Researcher: The target is bacterial large ribosomal subunit protein uL18: MPATSSRQLRHRRLRKKVSGTAERPRLAIHFSGHHITAQVIDDHTGLTLASVHTTEEQFRKEKESRPNVVTSIKVGKLIAERGLAKKIKKIVFDRGGFNYHGKVKALADAARAAGFEF

The starting minibinder is: QEYLDVKIKVEDGEEYILFFFKRKEDGKEYYAANILYDIKNEEIPKFKGAKVYFTEKEMIEETKKYIKENRKKLYQ

Predicted complex (target, then binder):
Amino acid sequence: MPATSSRQLRHRRLRKKVSGTAERPRLAIHFSGHHITAQVIDDHTGLTLASVHTTEEQFRKEKESRPNVVTSIKVGKLIAERGLAKKIKKIVFDRGGFNYHGKVKALADAARAAGFEF
Amino acid sequence: QEYLDVKIKVEDGEEYILFFFKRKEDGKEYYAANILYDIKNEEIPKFKGAKVYFTEKEMIEETKKYIKENRKKLYQ
Repeated sequence: MPATSSRQLRHRRLRKKVSGTAERPRLAIHFSGHHITAQVIDDHTGLTLASVHTTEEQFRKEKESRPNVVTSIKVGKLIAERGLAKKIKKIVFDRGGFNYHGKVKALADAARAAGFEF
Repeated sequence: QEYLDVKIKVEDGEEYILFFFKRKEDGKEYYAANILYDIKNEEIPKFKGAKVYFTEKEMIEETKKYIKENRKKLYQ
């Protein structure tokens, strides 16, 4: 049985307490070894209302897709812009079991600076 | 338009990453500062980057000047 990391276990507990609605959807983030994914989710309908993936063309250069602070800021800005374009301003942040520092904090701070409220 | 970044050094140990827009219209380039990231403190200060510049160099120099003149206000 593969070991479930402490981060994965913390994420499971947080998801039980963090839920998004149409009025205040959930901003969910994930950092892999090569990419960042951000999604704005209405948990009541199961719909993803907006998303950013660093596999997108604007992140094609090696440094632009790596899950570092610079990329995190660009992702945070972009997910907020896409959400705002769909009239989404209020969100609840789901850090996905990742600690709130470094790149996770940078992504959240950039989303807040770009206009998301949370 | 493009959304780009550049590292700027104000003084030793005082470095930022400036995120900015670059737009080309009618053969002219325009630059507008957007987000400033404080590398040492790991913070995004409040930064009113409303000015438009015609060169990247001018944008960087004016951003450094703004930081020097407003250090205390960056985090209010």

Modeller: All structures here, and all verdicts on binding, are computed rather than measured.

Researcher: Binder Tyr3 rests against target Lys74 and Lys77, and binder Phe19 against target Val70, Ile73 and Lys74. Estimate whether Tyr3 to Trp with Phe19 to Arg improves, impairs or maintains binding.

Modeller: It likely impairs binding severely, and no reliable complex emerges. Arginine may put a charge on a hydrophobic patch, though the bulkier tryptophan could contribute.

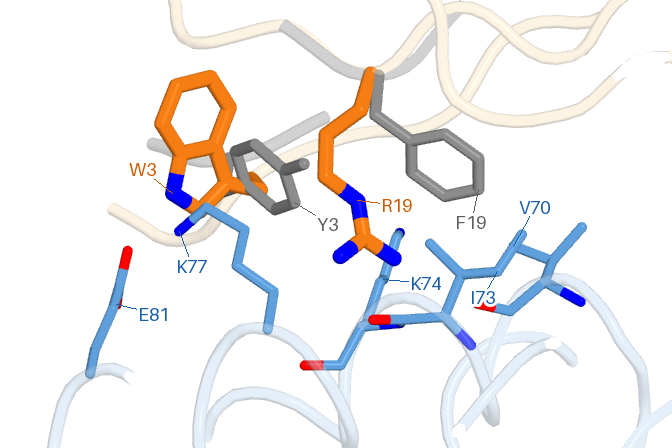
Tyr3 to Trp and Phe19 to Arg overlaid on the earlier pose, with old side chains gray, new ones orange, and target Val70, Ile73, Lys74 and Lys77 blue. Dashes in these pictures mark polar contacts in a single prediction; the discussion ignores those that don't recur across predictions.

Researcher: Binder Tyr37 covers target Val69 and Ile73, while binder Glu42 has a backbone hydrogen bond to target Lys105. With Tyr37 to Ala and Glu42 to Gln, is binding stronger or weaker?

Modeller: Much weaker, by prediction, with no clear docking position. Alanine probably leaves that hydrophobic surface uncovered, but neither replacement is tested alone.

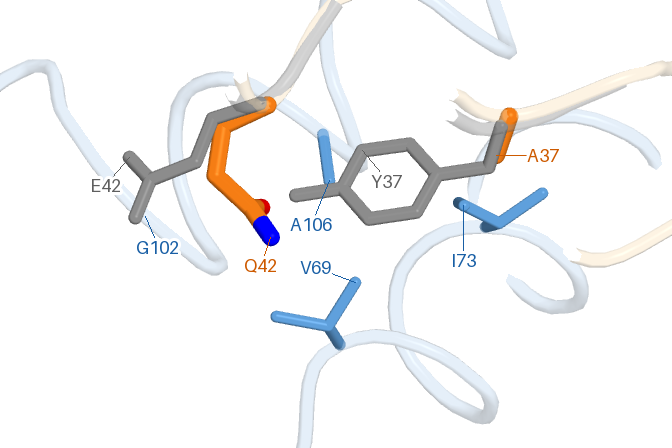
Tyr37 to Ala and Glu42 to Gln on the earlier pose, with target Val69, Ile73, Gly102 and Ala106.

Researcher: Binder Asp5 forms a salt bridge with target Lys74, which binder Phe19 also touches. Is Asp5 to Leu with Phe19 to Pro better, worse or the same?

Modeller: Far worse in predicted binding, and its placement is uncertain. Both the acid and the aromatic ring disappear, and proline may disrupt the binder's second strand.

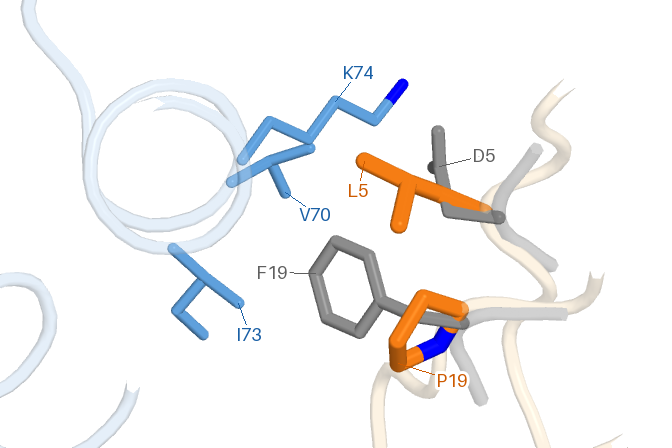
Asp5 to Leu and Phe19 to Pro on the earlier pose, with target Val70, Ile73 and Lys74.

Researcher: Binder Asn34 only grazes target Lys77. Categorise Asn34 to Phe, paired with salt-bridging Asp5 to Pro: affinity-enhancing, reducing or neutral?

Modeller: Strongly affinity-reducing, as modelled, without a dependable pose. Proline cannot pair with target Lys74 and may distort the first strand, although its effect isn't isolated.

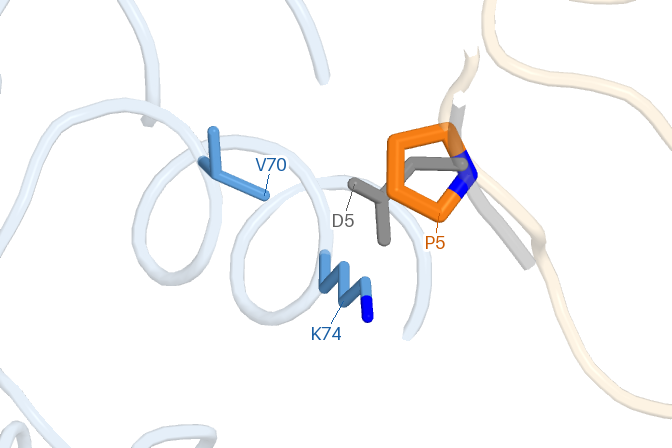
Asp5 to Pro, with target Val70 and Lys74.

Researcher: I'm worried that Tyr3 to Ile, removing the ring against target Lys74 and Lys77, might wreck binding. Should I be?

Modeller: Yes, binding is predicted to worsen, and the binder has no settled position. Perhaps isoleucine covers the lysines' carbon chains less well in this design.

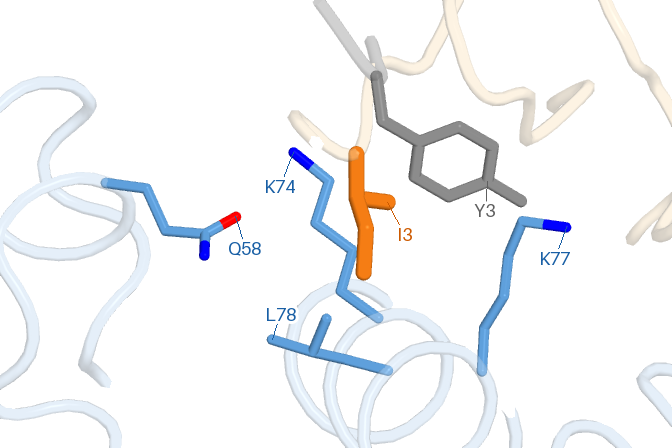
Tyr3 to Ile, with target Gln58, Lys74, Lys77 and Leu78.

Researcher: Binder Asn34 brushes target Lys77, and binder Glu42 hydrogen-bonds to target Lys105. Does Asn34 to Ser with Glu42 to Asp reduce affinity?

Modeller: Yes, computed affinity drops sharply, leaving no trustworthy complex. The contacts don't explain why such mild replacements cost so much.

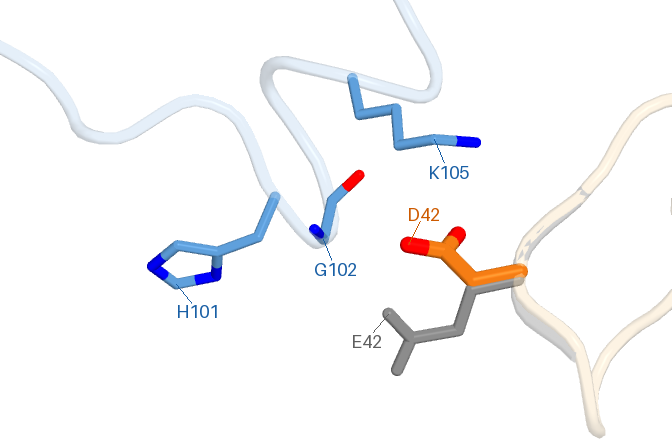
Glu42 to Asp on the earlier pose, with target His101, Gly102 and Lys105.

Researcher: Binder Phe21, on the second strand, leans on target Lys77. Would you expect Phe21 to Leu to improve, impair or maintain binding?

Modeller: It likely improves binding, and this mutant becomes the best design so far. Leu21 makes no lasting contact with the target, so the gain has no evident cause.

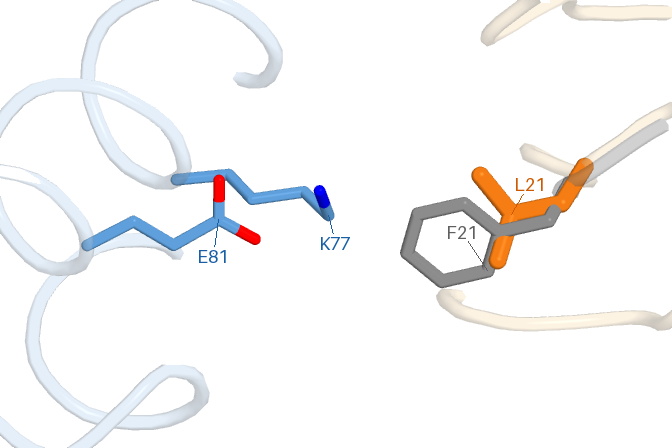
Phe21 to Leu, with target Lys77 and Glu81.

Researcher: With Leu21 kept, binder Tyr3 still lies against target Lys74 and Lys77. Does Tyr3 to Ile now make binding stronger or weaker?

Modeller: Much weaker in the prediction, again with no convincing pose. Losing the ring's broad surface may be the cost here too.

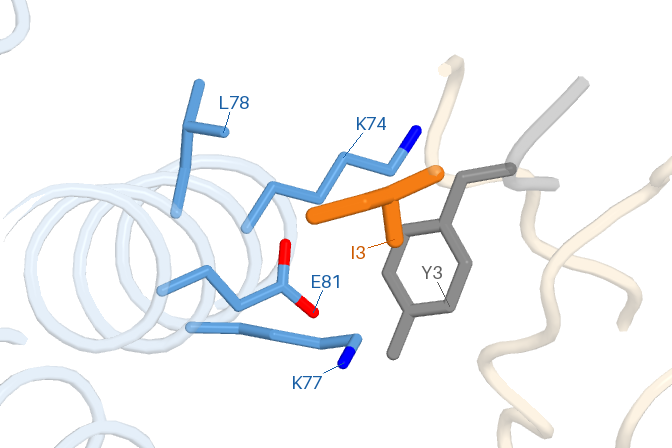
Tyr3 to Ile, with target Lys74, Lys77, Leu78 and Glu81.

Researcher: Take Tyr3 to Ile beside those same lysines, plus Leu21 to Arg, where leucine lacks a steady partner. Better, worse or the same as the best design so far?

Modeller: Far better in predicted binding, and both are carried forward. Ile3 nestles against both lysines and gains a backbone hydrogen bond to target Lys74. Arg21 forms a salt bridge with target Glu81 despite the nearby positive Lys77, which now hydrogen-bonds to binder Asn34. Only Arg21 separates this from the previous mutant, so its bridge plausibly anchors an arrangement that accommodates isoleucine.

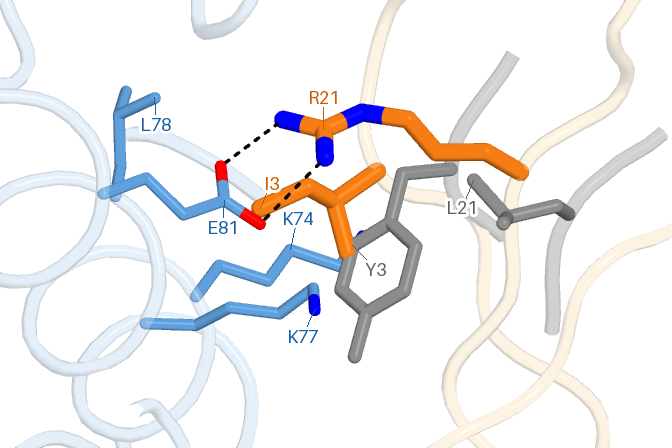
Tyr3 to Ile and Leu21 to Arg, with target Lys74, Lys77, Leu78 and Glu81.

Researcher: Binder Glu2, in a loop, scarcely reaches target Gln58. Is Glu2 to Arg affinity-enhancing, reducing or neutral?

Modeller: About neutral, as computed, so it isn't kept. Arg2 meets target Gln58 and forms a salt bridge with Glu64, but repulsion from target Lys61 may cancel the benefit.

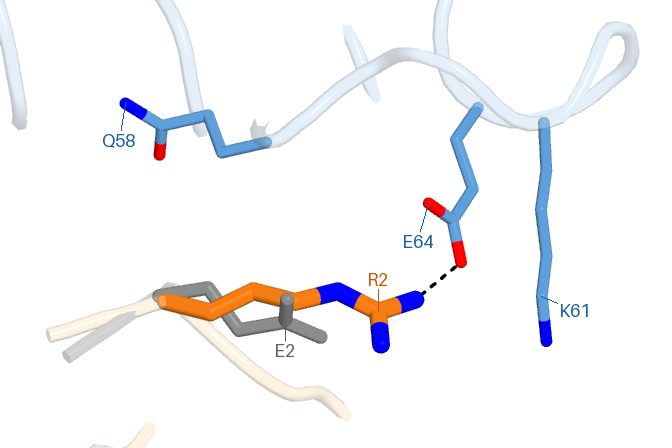
Glu2 to Arg, with target Gln58, Lys61 and Glu64.

Researcher: Binder Phe19 still covers target Val70, Ile73 and Lys74. Should I worry about Phe19 to Asp?

Modeller: Yes, binding is predicted to worsen greatly, and no reliable pose remains. Aspartate probably cannot cover the valine and isoleucine, and burying its charge would be costly even near a lysine.

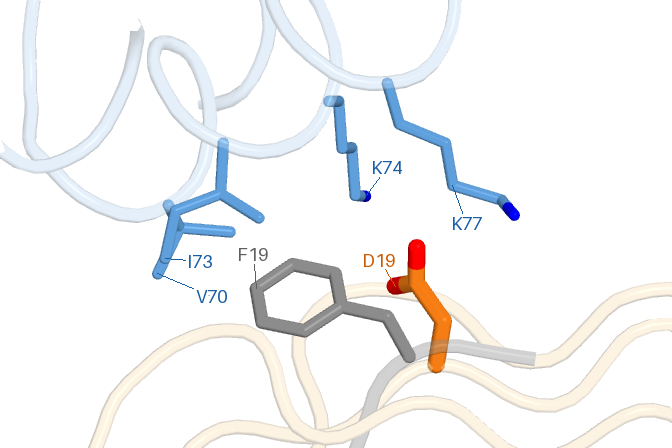
Phe19 to Asp on the earlier pose, with target Val70, Ile73, Lys74 and Lys77.

Researcher: Binder Asn34 now hydrogen-bonds to target Lys77, while binder Ala50, in a loop, has no persistent target contact. Does Asn34 to Phe with Ala50 to Lys reduce affinity?

Modeller: No, predicted affinity increases, and both stay. Phe34 trades the hydrogen bond for packing against Lys77, whose long carbon chain may suit a ring. Lys50 also lacks a steady contact, but could contribute indirectly.

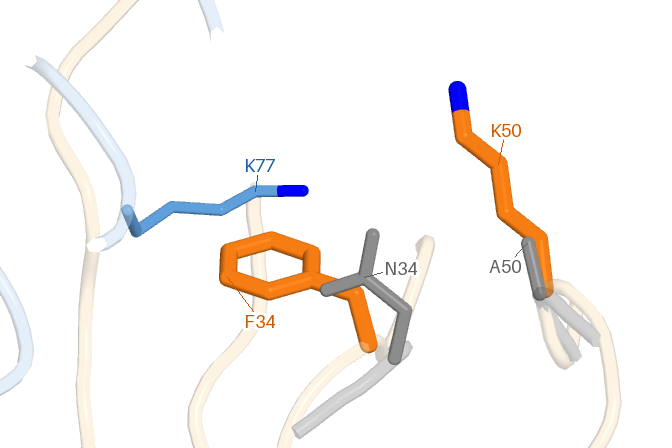
Asn34 to Phe and Ala50 to Lys, with target Lys77.

Researcher: Binder Ile3 engages target Lys74 and Lys77, and binder Tyr37 covers target Val69 and Ile73. Estimate the effect of Ile3 to Glu with Tyr37 to Val.

Modeller: It likely impairs binding heavily, with no well-defined complex. Glutamate might attract the lysines, but both replacements remove hydrophobic surface, which may matter more.

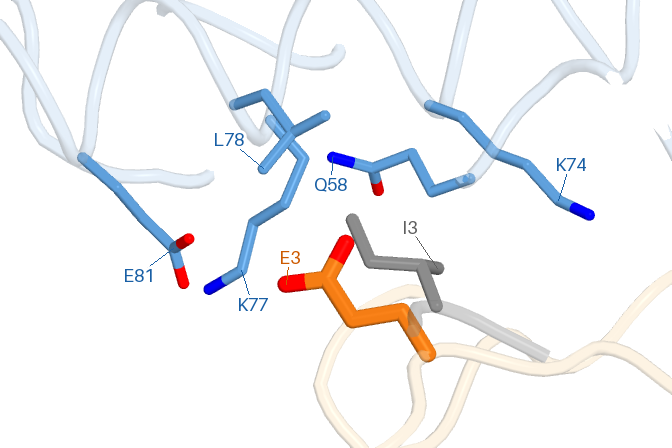
Ile3 to Glu on the earlier pose, with target Lys74, Lys77 and Leu78.

Researcher: Binder Ile3 has its backbone hydrogen bond to target Lys74 and, like binder Phe34, touches target Lys77. Ile3 to Tyr with Phe34 to Asp: stronger or weaker?

Modeller: Weaker, as modelled. Tyr3 touches both lysines but loses the hydrogen bond, while Asp34 contacts Lys77 and forms a salt bridge with it. That bridge apparently doesn't repay what the pair gives up.

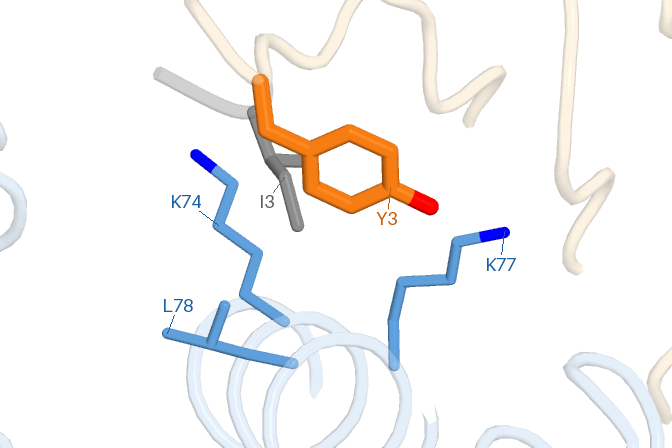
Ile3 to Tyr, with target Lys74, Lys77 and Leu78.

Researcher: Binder Arg21 and Glu43 form salt bridges with target Glu81 and Lys105, respectively. Is Arg21 to Ile with Glu43 to Pro better, worse or the same?

Modeller: Far worse for expected binding, with no credible docking. Losing both bridges is a plausible cause, and proline may also reshape the loop.

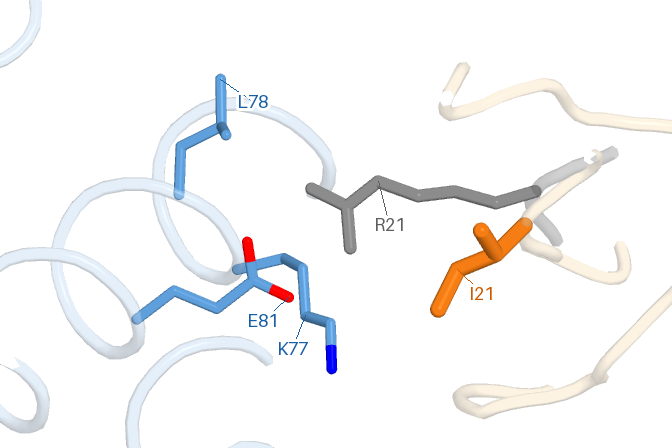
Arg21 to Ile on the earlier pose, with target Lys77, Leu78 and Glu81.

Researcher: Binder Ile3 sits against target Lys74 and Lys77, and binder Glu43 pairs with target Lys105, near Asp109. Does Ile3 to Tyr with Glu43 to Arg reduce affinity?

Modeller: Yes, predicted affinity falls steeply. Tyr3 keeps the packing and backbone hydrogen bond, adding contact with target Leu78 and a hydrogen bond to Glu81. Binder Asp5 also escapes the like charge of target Glu62. However, Arg43 hardly reaches Lys105, so the lost salt bridge may outweigh those gains, though the replacements aren't separated.

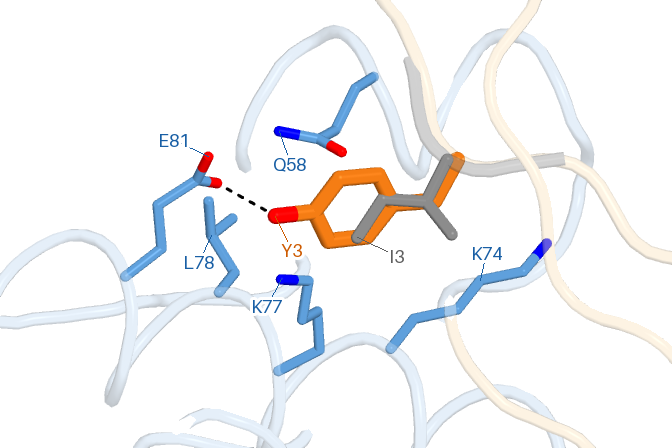
Ile3 to Tyr, with target Lys74, Lys77, Leu78 and Glu81.

Researcher: Which design is best overall?

Modeller: The one carrying Ile3, Arg21, Phe34 and Lys50, which has a confidently modelled interface and is predicted to bind far better than the start: QEILDVKIKVEDGEEYILFFRKRKEDGKEYYAAFILYDIKNEEIPKFKGKKVYFTEKEMIEETKKYIKENRKKLYQ

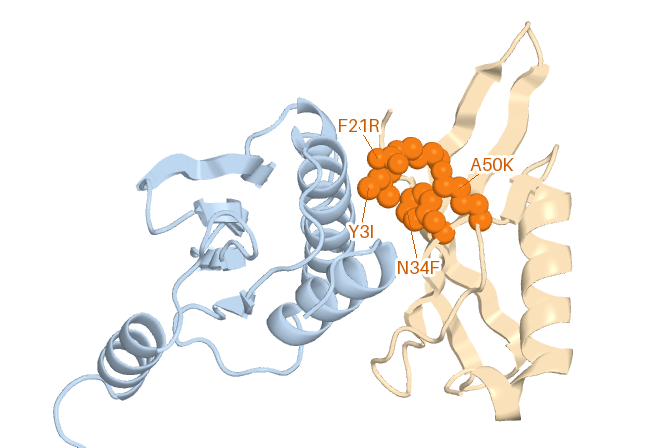
The final complex, with the target pale blue, the binder pale orange and side chains that differ from the start as orange spheres.

Researcher: What does this target want from a binder?

Modeller: The predictions favor hydrophobic cover over its helices, bordered by complementary charges. Binder Phe19 and Tyr37 lay rings across target Val69, Val70 and Ile73, supported by binder Ile35 and Ile44, which reach target Ala110 but are never varied. Nonpolar binder Ile3 and Phe34 appear to suit the stems of target Lys74 and Lys77, though Ile3 is favored only alongside Arg21.

For charges, they favor binder Arg21 facing target Glu81, and acids at binder positions 5 and 43 facing target Lys74 and Lys105, with binder Glu42's backbone hydrogen bond preserved. They argue against charge at position 19 and, less certainly because those replacements come in pairs, against small residues at 37, prolines in the strands and a positive charge at 43.